# How a nanobody holds the tryptophan patch of a DUF1642 protein

Q: What stands out about this site?

A: A single tryptophan on the target, which the nanobody surrounds with oily side chains. The target is a DUF1642 domain-containing protein from Bacillota. Structures and outcomes alike are computed, not measured: each change is judged by how favorably a structure prediction model rates the resulting interface. Whether any of these designs really binds is unknown.

Target sequence: MSNKISLKQIVEKIDTQSVEMNAFLNKNSKEIFYISEEEFIMAEDDEPIDKLPEWLQEQIRLVEEVLYGDDWISLPSKLEIHEYNIMEKFCFSLDDEDISNAMCNLIKGKGAFRRFKDYIQKYNIEDDWYNFRNKILEEMAIEWCEENNISYIK

Starting nanobody: QVQLQESGGGLVQAGGSLRLSCAASGRTSGLYVMAWFRQTPGKEREFVAAIVWIQDRMLYADSVKGRLTISRGNAKNTVSLQMNVLKPDDTAVYYCAAYVLLRGKYDVYWGQGTQVTVSS

Structure prediction before any mutation:
């Protein structure tokens, strides 16, 4: 029986990454391993590790296996989530033309996210927003899985 | 730049337990590994256990596997070493170490040590 990871898990892991930490998936076990920016810099600089304790050398070799080995793939980074673009698409997608025009205008300029959050409550479309946002993130996860031949469940 | 404060050492009877704690303070950005070492007079410092901070991965010396457990403490940048079924051979000064990784380079910082004495 093949290991599969749910789209919900992938979306959650993409959404919870930080700028300083990226997630990697083992294609076989479906385990997630986080690597810090500093670990990446250390691995790329190829600093000699022979003076470090053996237990620390083992940890560093694991990091290198995750970064460069054939069994691991990076998840899409947090930065690939273009939150403003998702918000803009949502505003254009609204069936009520008056609400759509109002929302598109209120997201222009400084303070856009705050006004957007206030008005999705005011117009009673907050659930629609989160469903839309989740759909966009799921599409990203599906594309990533298909590009990398990762088995998933919806 | 990183200060380490150990606590929890003392005198205990063989078969007993102790819990050591170590808190890191100061410039803790880049904290990579927190570890415990121990040293008896006339011998080199011996690795005991480590936790790799970001992956939450625990590493142990073979000599202590199953009896000693490293974990995160309750406070920020704190580790604990739970020591069970202690033997006279566990008598040593226990040192906390912090490995900091910045700009691809390691630095290591040491605490002052805490004495653990196991009597028969």
């Amino acid at each position: 029986m093949s290991n599969k990871i749910s789209l919900k898990q992938i979306v959650e892991k993409i959404d919870t990454q930080s700028v300083e930490m990226n997630a990697f998936l083992n294609k076989n076990s479906k385990e997630i391993f986080y690597i810090s920016e500093e670990e990446f810099i250390m691995a790329e600089d190829d600093e000699p590790i022979d003076k470090l304790p053996e237990w620390l050398q083992e940890q560093i070799r694991l990091v290198e296996e995750v970064l460069y080995g054939d069994d691991w793939i990076s998840l899409p980074s947090k930065l690939e989530i273009h939150e403003y673009n998702i918000m803009e698409k949502f505003c254009f997608s609204l069936d009520d033309e008056d609400i759509s025009n109002a929302m598109c205008n209120l997201i222009k300029g400084k303070g856009a996210f705050r006004r957007f959050k206030d008005y999705i409550q005011k117009y009673n479309i907050e659930d629609d927003w989160y469903n839309f946002r989740n759909k966009i993130l799921e599409e990203m996860a599906i594309e990533w899985c298909e590009e990398n031949n990762i088995s998933y469940i919806k | 730049q990183v200060q380490l404060q150990e606590s929890g050492g003392g005198l205990v009877q063989a078969g007993g337990s102790l819990r050591l704690s170590c808190a890191a303070s100061g410039r803790t950005s880049g904290l990579y590994v927190m570890a415990w070492f121990r040293q008896t007079p006339g011998k080199e410092r011996e690795f005991v256990a480590a936790i790799v901070w970001i992956q939450d991965r625990m590493l142990y010396a073979d000599s202590v596997k199953g009896r000693l457990t490293i974990s995160r403490g309750n406070a920020k940048n704190t580790v604990s070493l739970q020591m069970n079924v202690l033997k006279p051979d566990d008598t040593a000064v226990y040192y906390c170490a912090a490995y900091v990784l910045l700009r691809g380079k390691y630095d290591v910082y040491w605490g002052q040590g805490t004495q653990v004495t196991v009597s028969s």

Numbering runs straight along each chain as shown, not by an antibody scheme.

Q: How does the starting design sit on the target?

A: The target's Trp55 meets the binder's Val33, Ala35, Phe37, Phe47, Ala50, Leu59 and Tyr99. Around it, the target offers acids (Glu38, Glu39, Asp45), an oily group (Met42, Leu52, Ile60) and the polar Gln59. CDR1 and CDR2 cover Glu39 and Gln59, while CDR3 reaches Glu38 and the oily group. Each mutant below starts from the working design, which is replaced only when a mutant is predicted to be better.

## CDR3 beside the target's Met42, and CDR2 beside Ser36

Q: Does pairing Gly104→Gln with Tyr106→Gly improve binding, or is it a liability?

A: It's a liability, and a large one by prediction; the starting design remains the working design. Binder Tyr106 lies against the target's Met42, Leu52 and Ile60, and Gly104 hydrogen-bonds to Glu38 through its backbone. Neither new residue is placed reliably. Glycine has no side chain to cover that oily group, a likely part of the loss, but the two changes can't be separated.

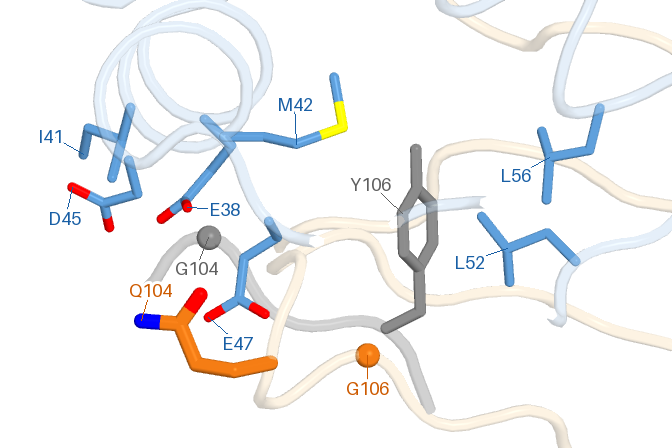
Gly104→Gln and Tyr106→Gly laid onto the earlier design's pose, with old side chains gray, new ones orange and target residues, including Met42, Asp45 and Leu52, blue. In every panel, a dashed line is a polar contact in that particular model; only those that persist from model to model count as bonds in the text.

Q: Which direction does binding move with Ile54→Val plus Gly104→Ser?

A: Upward, by prediction, and this mutant becomes the working design. Binder Ile54 touches the target's Met21 and Ser36; Val54 touches Tyr34, Ser36 and Glu39. Gly104's backbone bond to Glu38 gives way to contact with Met42 and Asp45, including a hydrogen bond to Asp45. Serine's polar side chain plausibly suits that acid, though the gain belongs to the pair.

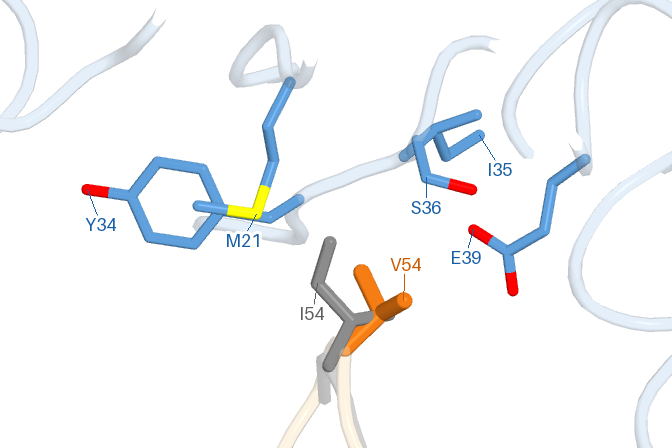
Ile54→Val beside the target's Met21, Tyr34, Ile35, Ser36 and Glu39.

## Tyr32 of CDR1 and its CDR3 neighbors

Q: Quick sanity check on Tyr32→Trp: gain, loss, or wash?

A: Loss, as predicted, so the working design stays. In it, binder Tyr32 rests on the target's Glu39 and hydrogen-bonds to Glu39 and Gln59. Trp32 keeps the Glu39 bond and spreads over Met42, Leu52, Leu56 and Ile60, but the Gln59 bond disappears, as does Arg103's backbone bond to Glu38. The bulkier ring probably gains oily contact at the expense of its neighbors' polar ones.

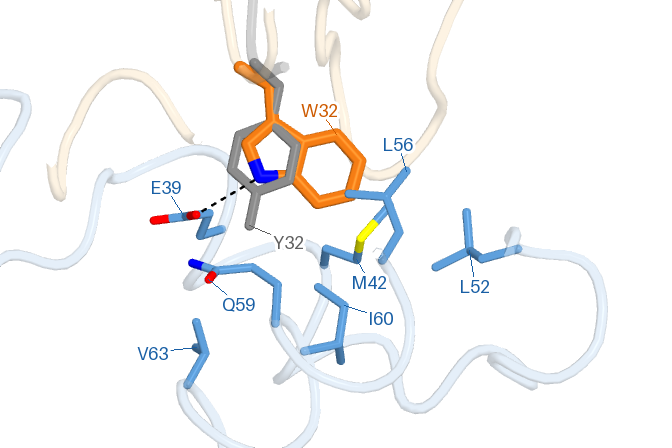
Tyr32→Trp with the target's Glu39, Met42, Leu52, Leu56, Gln59, Ile60 and Val63.

Q: Does Lys105→His with Tyr106→Gly improve binding, or is it a liability?

A: A liability, with a large predicted drop; the working design is unchanged. Binder Lys105 only grazes the target's Glu47, whereas Tyr106 covers Met42, Leu52, Leu56 and Ile60. The model settles on no dependable position for either replacement. Removing the large side chain at 106 is again a reasonable suspect, but this mutant doesn't isolate it.

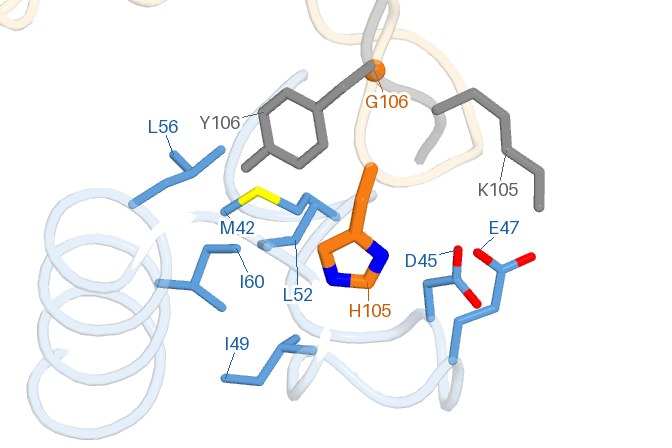
Tyr106→Gly and Lys105→His near the target's Met42, Asp45, Glu47, Ile49, Leu52, Leu56 and Ile60.

Q: Which direction does binding move with Tyr32→Pro and Tyr106→Thr together?

A: Downward, and far, according to the prediction; the working design holds. Tyr32 supplies hydrogen bonds to the target's Glu39 and Gln59, and Tyr106 covers its oily group. Proline's side chain can't form such bonds, and threonine is smaller than tyrosine. Either could hurt, but the new contacts can't be read with confidence, and the blame can't be divided.

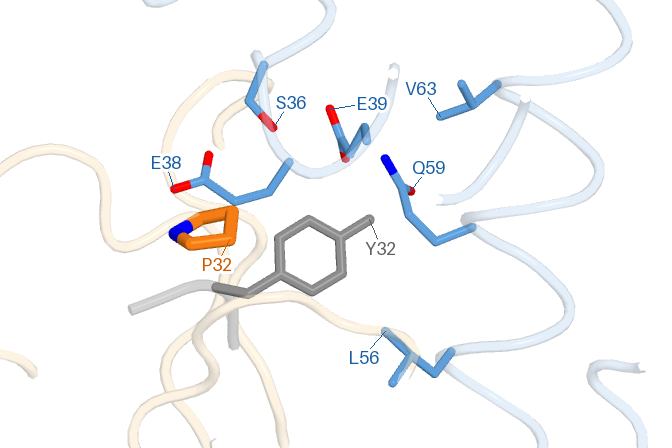
Tyr32→Pro near the target's Ser36, Glu38, Glu39, Leu56, Gln59 and Val63.

Q: Quick sanity check on Tyr32→Phe with Leu101→Thr: gain, loss, or wash?

A: Loss, predicted to be large, and the working design stays put. Phenylalanine keeps tyrosine's ring but lacks the hydroxyl, so it can't replace the side-chain bonds to the target's Glu39 and Gln59. Binder Leu101 lies along Glu38, Glu39 and Met42, where threonine offers less oily surface. Neither new side chain has a trustworthy position, and the pair leaves their shares unknown.

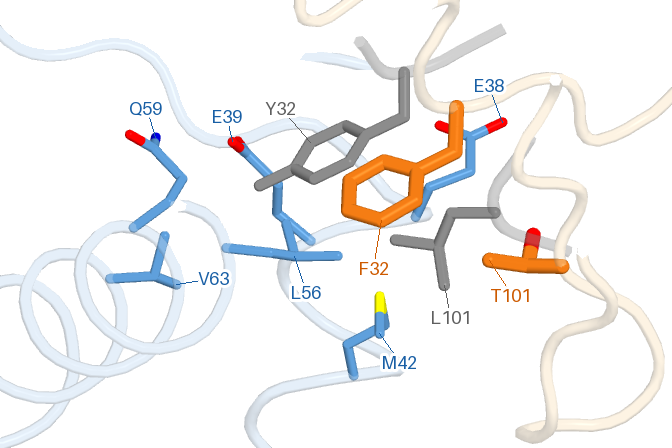
Tyr32→Phe and Leu101→Thr beside the target's Glu38, Glu39, Met42, Leu56, Gln59 and Val63.

## Leu102 and Leu101, near the target's acids

Q: Does Leu102→His improve binding, or is it a liability?

A: It's a predicted liability, plain rather than drastic, and the working design carries on. Binder Leu102 has only a marginal contact with the target's Glu38, and His102 has no steady contact at all. Elsewhere, Tyr32 loses its hydrogen bond to Gln59. These small shifts don't clearly explain the result.

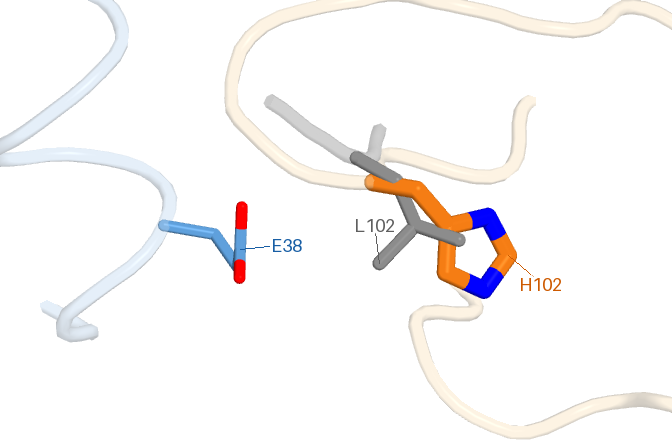
Leu102→His near the target's Glu38.

Q: Which direction does binding move with Leu101→Arg?

A: Downward, with a large predicted loss; the working design is kept. Arg101 forms a salt bridge with the target's Asp45 and still touches Met42, but Leu101's contacts with Glu38 and Glu39 are gone. Tyr32 also loses its bond to Gln59, and Val54 leaves Tyr34 and Ser36. The new charge pairing apparently doesn't repay what is lost around it.

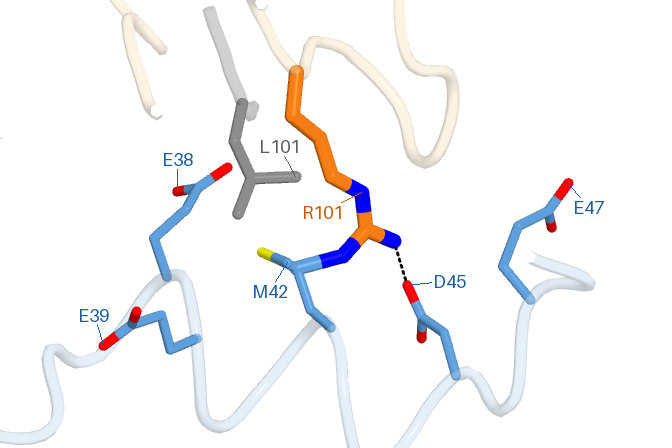
Leu101→Arg with the target's Glu38, Glu39, Met42, Asp45 and Glu47.

## CDR2 along the target's Gln59, with CDR1 alongside

Q: Quick sanity check on Val54→Phe plus Arg57→Asp: gain, loss, or wash?

A: Loss, and a large one in the prediction; the working design survives. Binder Val54 nestles against the target's Tyr34, Ser36 and Glu39, while Arg57 hydrogen-bonds to Gln59 and touches Leu62. The mutant gives a bulkier side chain at 54 and reverses the charge at 57. Neither is placed reliably, so which one costs more is unknown.

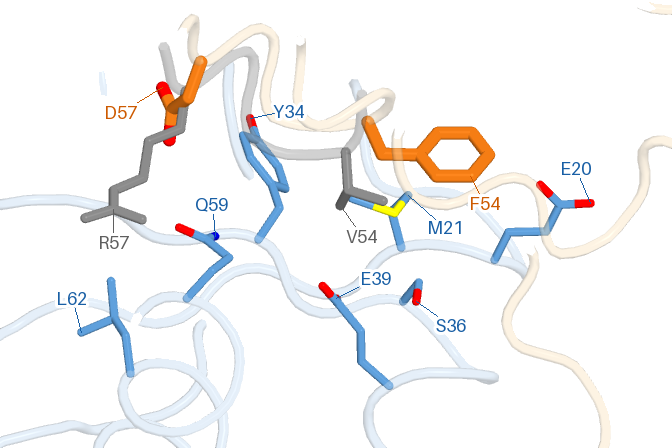
Val54→Phe and Arg57→Asp near the target's Glu20, Met21, Tyr34, Ser36, Glu39, Gln59 and Leu62.

Q: Does Gln55→Tyr with Tyr106→Ile improve binding, or is it a liability?

A: Neither; it's predicted to be neutral, so the working design isn't replaced. Tyr55 keeps hydrogen bonds to the target's Glu39 and Gln59 but loses the one Gln55 makes to the backbone of Tyr34. Ile106 keeps Met42, Leu52 and Leu56 while giving up Ile60. A gain at one position could be hiding a cost at the other; the pair alone can't tell.

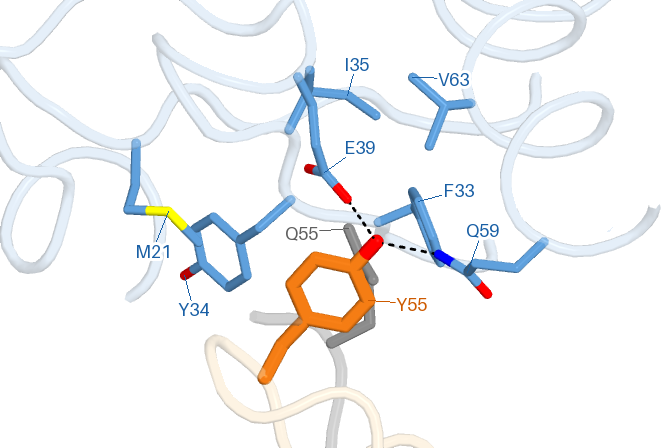
Gln55→Tyr beside the target's Met21, Phe33, Tyr34, Ile35, Glu39, Gln59 and Val63.

Q: Which direction does binding move with Tyr32→Phe and Leu59→Ala?

A: Downward, by a large predicted margin, leaving the working design in place. Phenylalanine again lacks the hydroxyl at 32. Binder Leu59 lies against the target's Trp55, and alanine is too small to cover as much of it. Both are plausible costs, but they arrive together and no firm new contacts can be read.

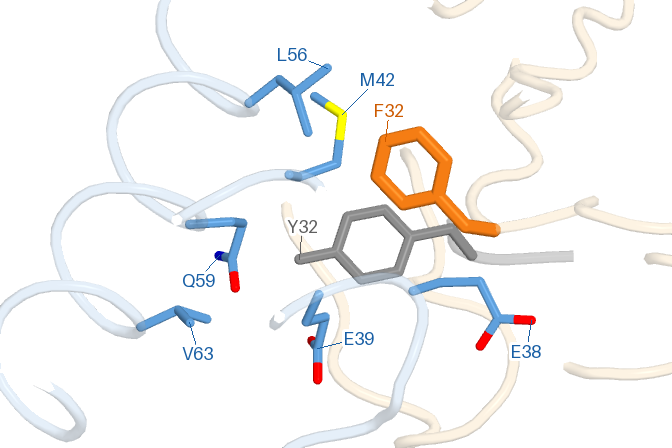
Tyr32→Phe near the target's Glu38, Glu39, Met42, Leu56, Gln59 and Val63.

Q: Quick sanity check on Arg57→Gln: gain, loss, or wash?

A: Loss, large by prediction, and the working design remains. This change stands alone, so the drop belongs to position 57. Arginine hydrogen-bonds to the target's Gln59 and touches Leu62; glutamine is polar but shorter and uncharged, and its placement is uncertain. Arginine's length or charge probably matters here.

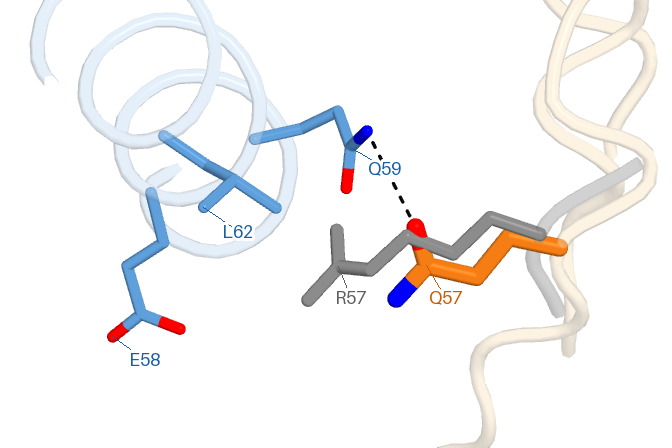
Arg57→Gln beside the target's Glu58, Gln59 and Leu62.

Q: Does Tyr32→Leu improve binding, or is it a liability?

A: A liability, with a large predicted loss; the working design stands. Leucine is oily but can't make side-chain hydrogen bonds, so it can't replace tyrosine's links to the target's Glu39 and Gln59. That is the likely problem, although Leu32 itself has no well-defined position.

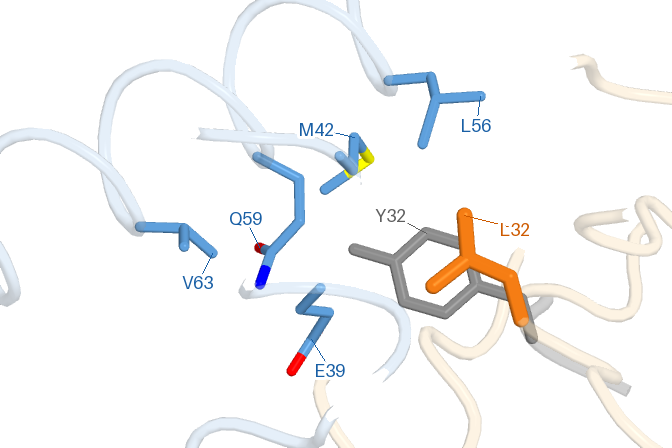
Tyr32→Leu near the target's Glu39, Met42, Leu56, Gln59 and Val63.

## Trp53 and Leu59 of CDR2, then Gln55 and Tyr106

Q: Which direction does binding move with Trp53→Phe?

A: Upward, in the prediction, and Phe53 joins the working design. Neither the binder's Trp53 nor its replacement makes steady contact with the target, so the contacts don't explain the gain.

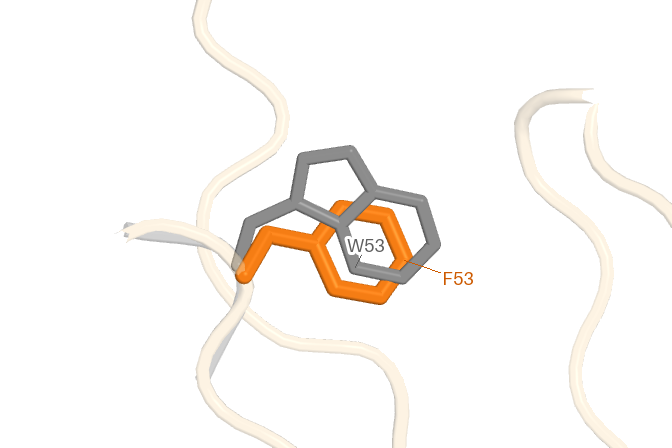
Trp53→Phe, with no target residue close enough to be drawn.

Q: Quick sanity check on Leu59→Ile: gain, loss, or wash?

A: Wash, as predicted; the working design keeps Leu59. Both side chains lie against the target's Trp55. They are equally oily and alike in size, which probably explains why the swap matters so little.

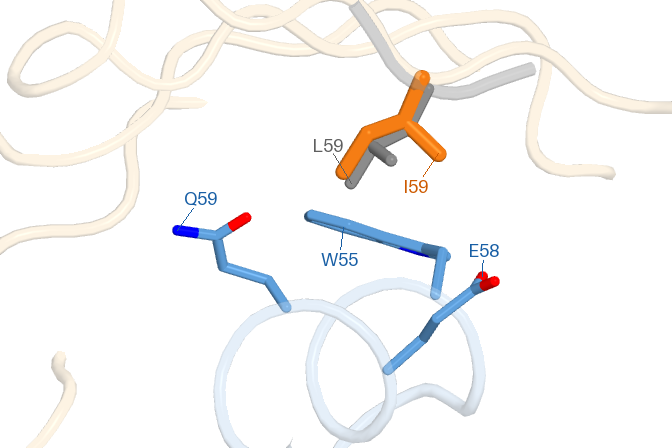
Leu59→Ile beside the target's Trp55, Glu58 and Gln59.

Q: Does Gln55→Tyr, made alone, improve binding, or is it a liability?

A: It's a liability, with a large predicted loss, so Gln55 stays in the working design. Gln55 touches the target's Phe33 and hydrogen-bonds to Glu39, Gln59 and the backbone of Tyr34. Tyrosine lacks the side-chain amide and may not satisfy all three, but its position here is too uncertain to confirm that.

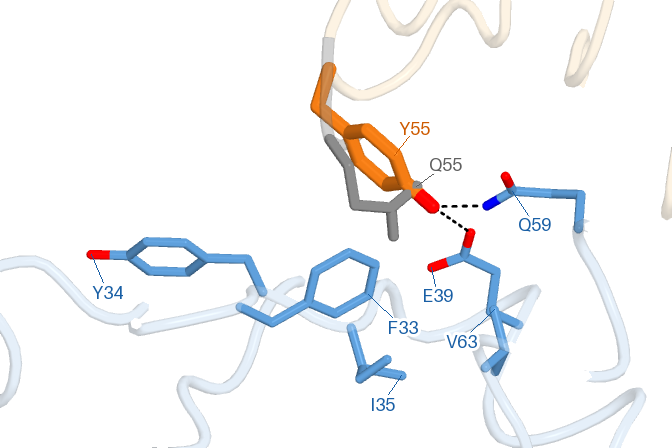
Gln55→Tyr near the target's Phe33, Tyr34, Ile35, Glu39, Gln59 and Val63.

Q: Which direction does binding move with Tyr106→Ile, made alone?

A: Upward, by prediction, and Ile106 enters the working design. It keeps contact with the target's Met42, Leu52 and Leu56, though not Ile60. A fully oily side chain probably suits this patch. The result also fits the earlier neutral pair, where a benefit at 106 may have offset a cost at 55, though that pair was tried before Phe53 was present.

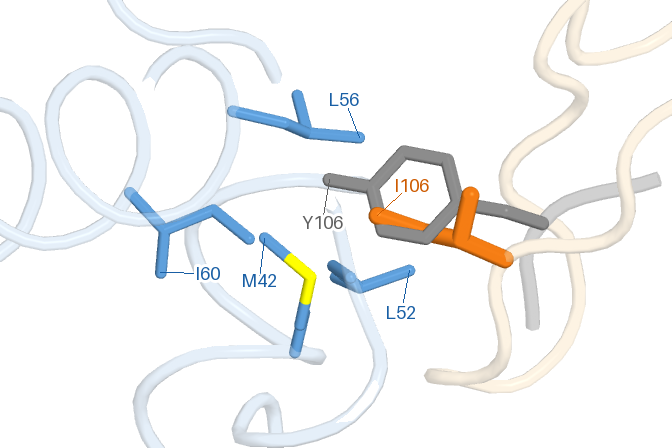
Tyr106→Ile beside the target's Met42, Leu52, Leu56 and Ile60.

## What this target wants from a binder

Q: Which design comes out on top?

A: The one carrying Phe53, Val54, Ser104 and Ile106, predicted to be far better than the start.

Overall best sequence: QVQLQESGGGLVQAGGSLRLSCAASGRTSGLYVMAWFRQTPGKEREFVAAIVFVQDRMLYADSVKGRLTISRGNAKNTVSLQMNVLKPDDTAVYYCAAYVLLRSKIDVYWGQGTQVTVSS

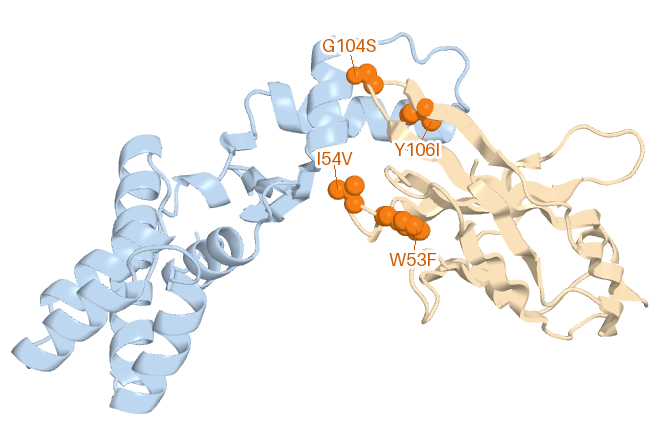
The whole final complex, target pale blue and binder pale orange, with the side chains that differ from the start as orange spheres.

Q: What do the predictions favor at each position?

A: They favor an oily enclosure for the target's Trp55. At binder position 59, leucine and isoleucine serve equally; alanine appears only in a failed pair, so its own cost is unproven.

At 32 they favor tyrosine, which bonds to Glu39 and Gln59. Tryptophan and leucine each lose when tested alone, and phenylalanine and proline fare badly in pairs. Gln55 and Arg57 look equally hard to replace: tyrosine at 55 and glutamine at 57 each bring a large predicted loss alone.

At 101 they favor leucine over arginine, even with an acid nearby to pair with. At 106 they favor a sizable oily side chain, isoleucine above tyrosine; glycine and threonine appear only in failing pairs. Val54 and Ser104 are favored together, with their separate merits unknown. Leucine is preferred to histidine at 102 and phenylalanine to tryptophan at 53, for reasons the contacts don't show.

The main things to avoid are giving up polar side chains that bond to Glu39 and Gln59, and trading oily cover near Met42 for charge.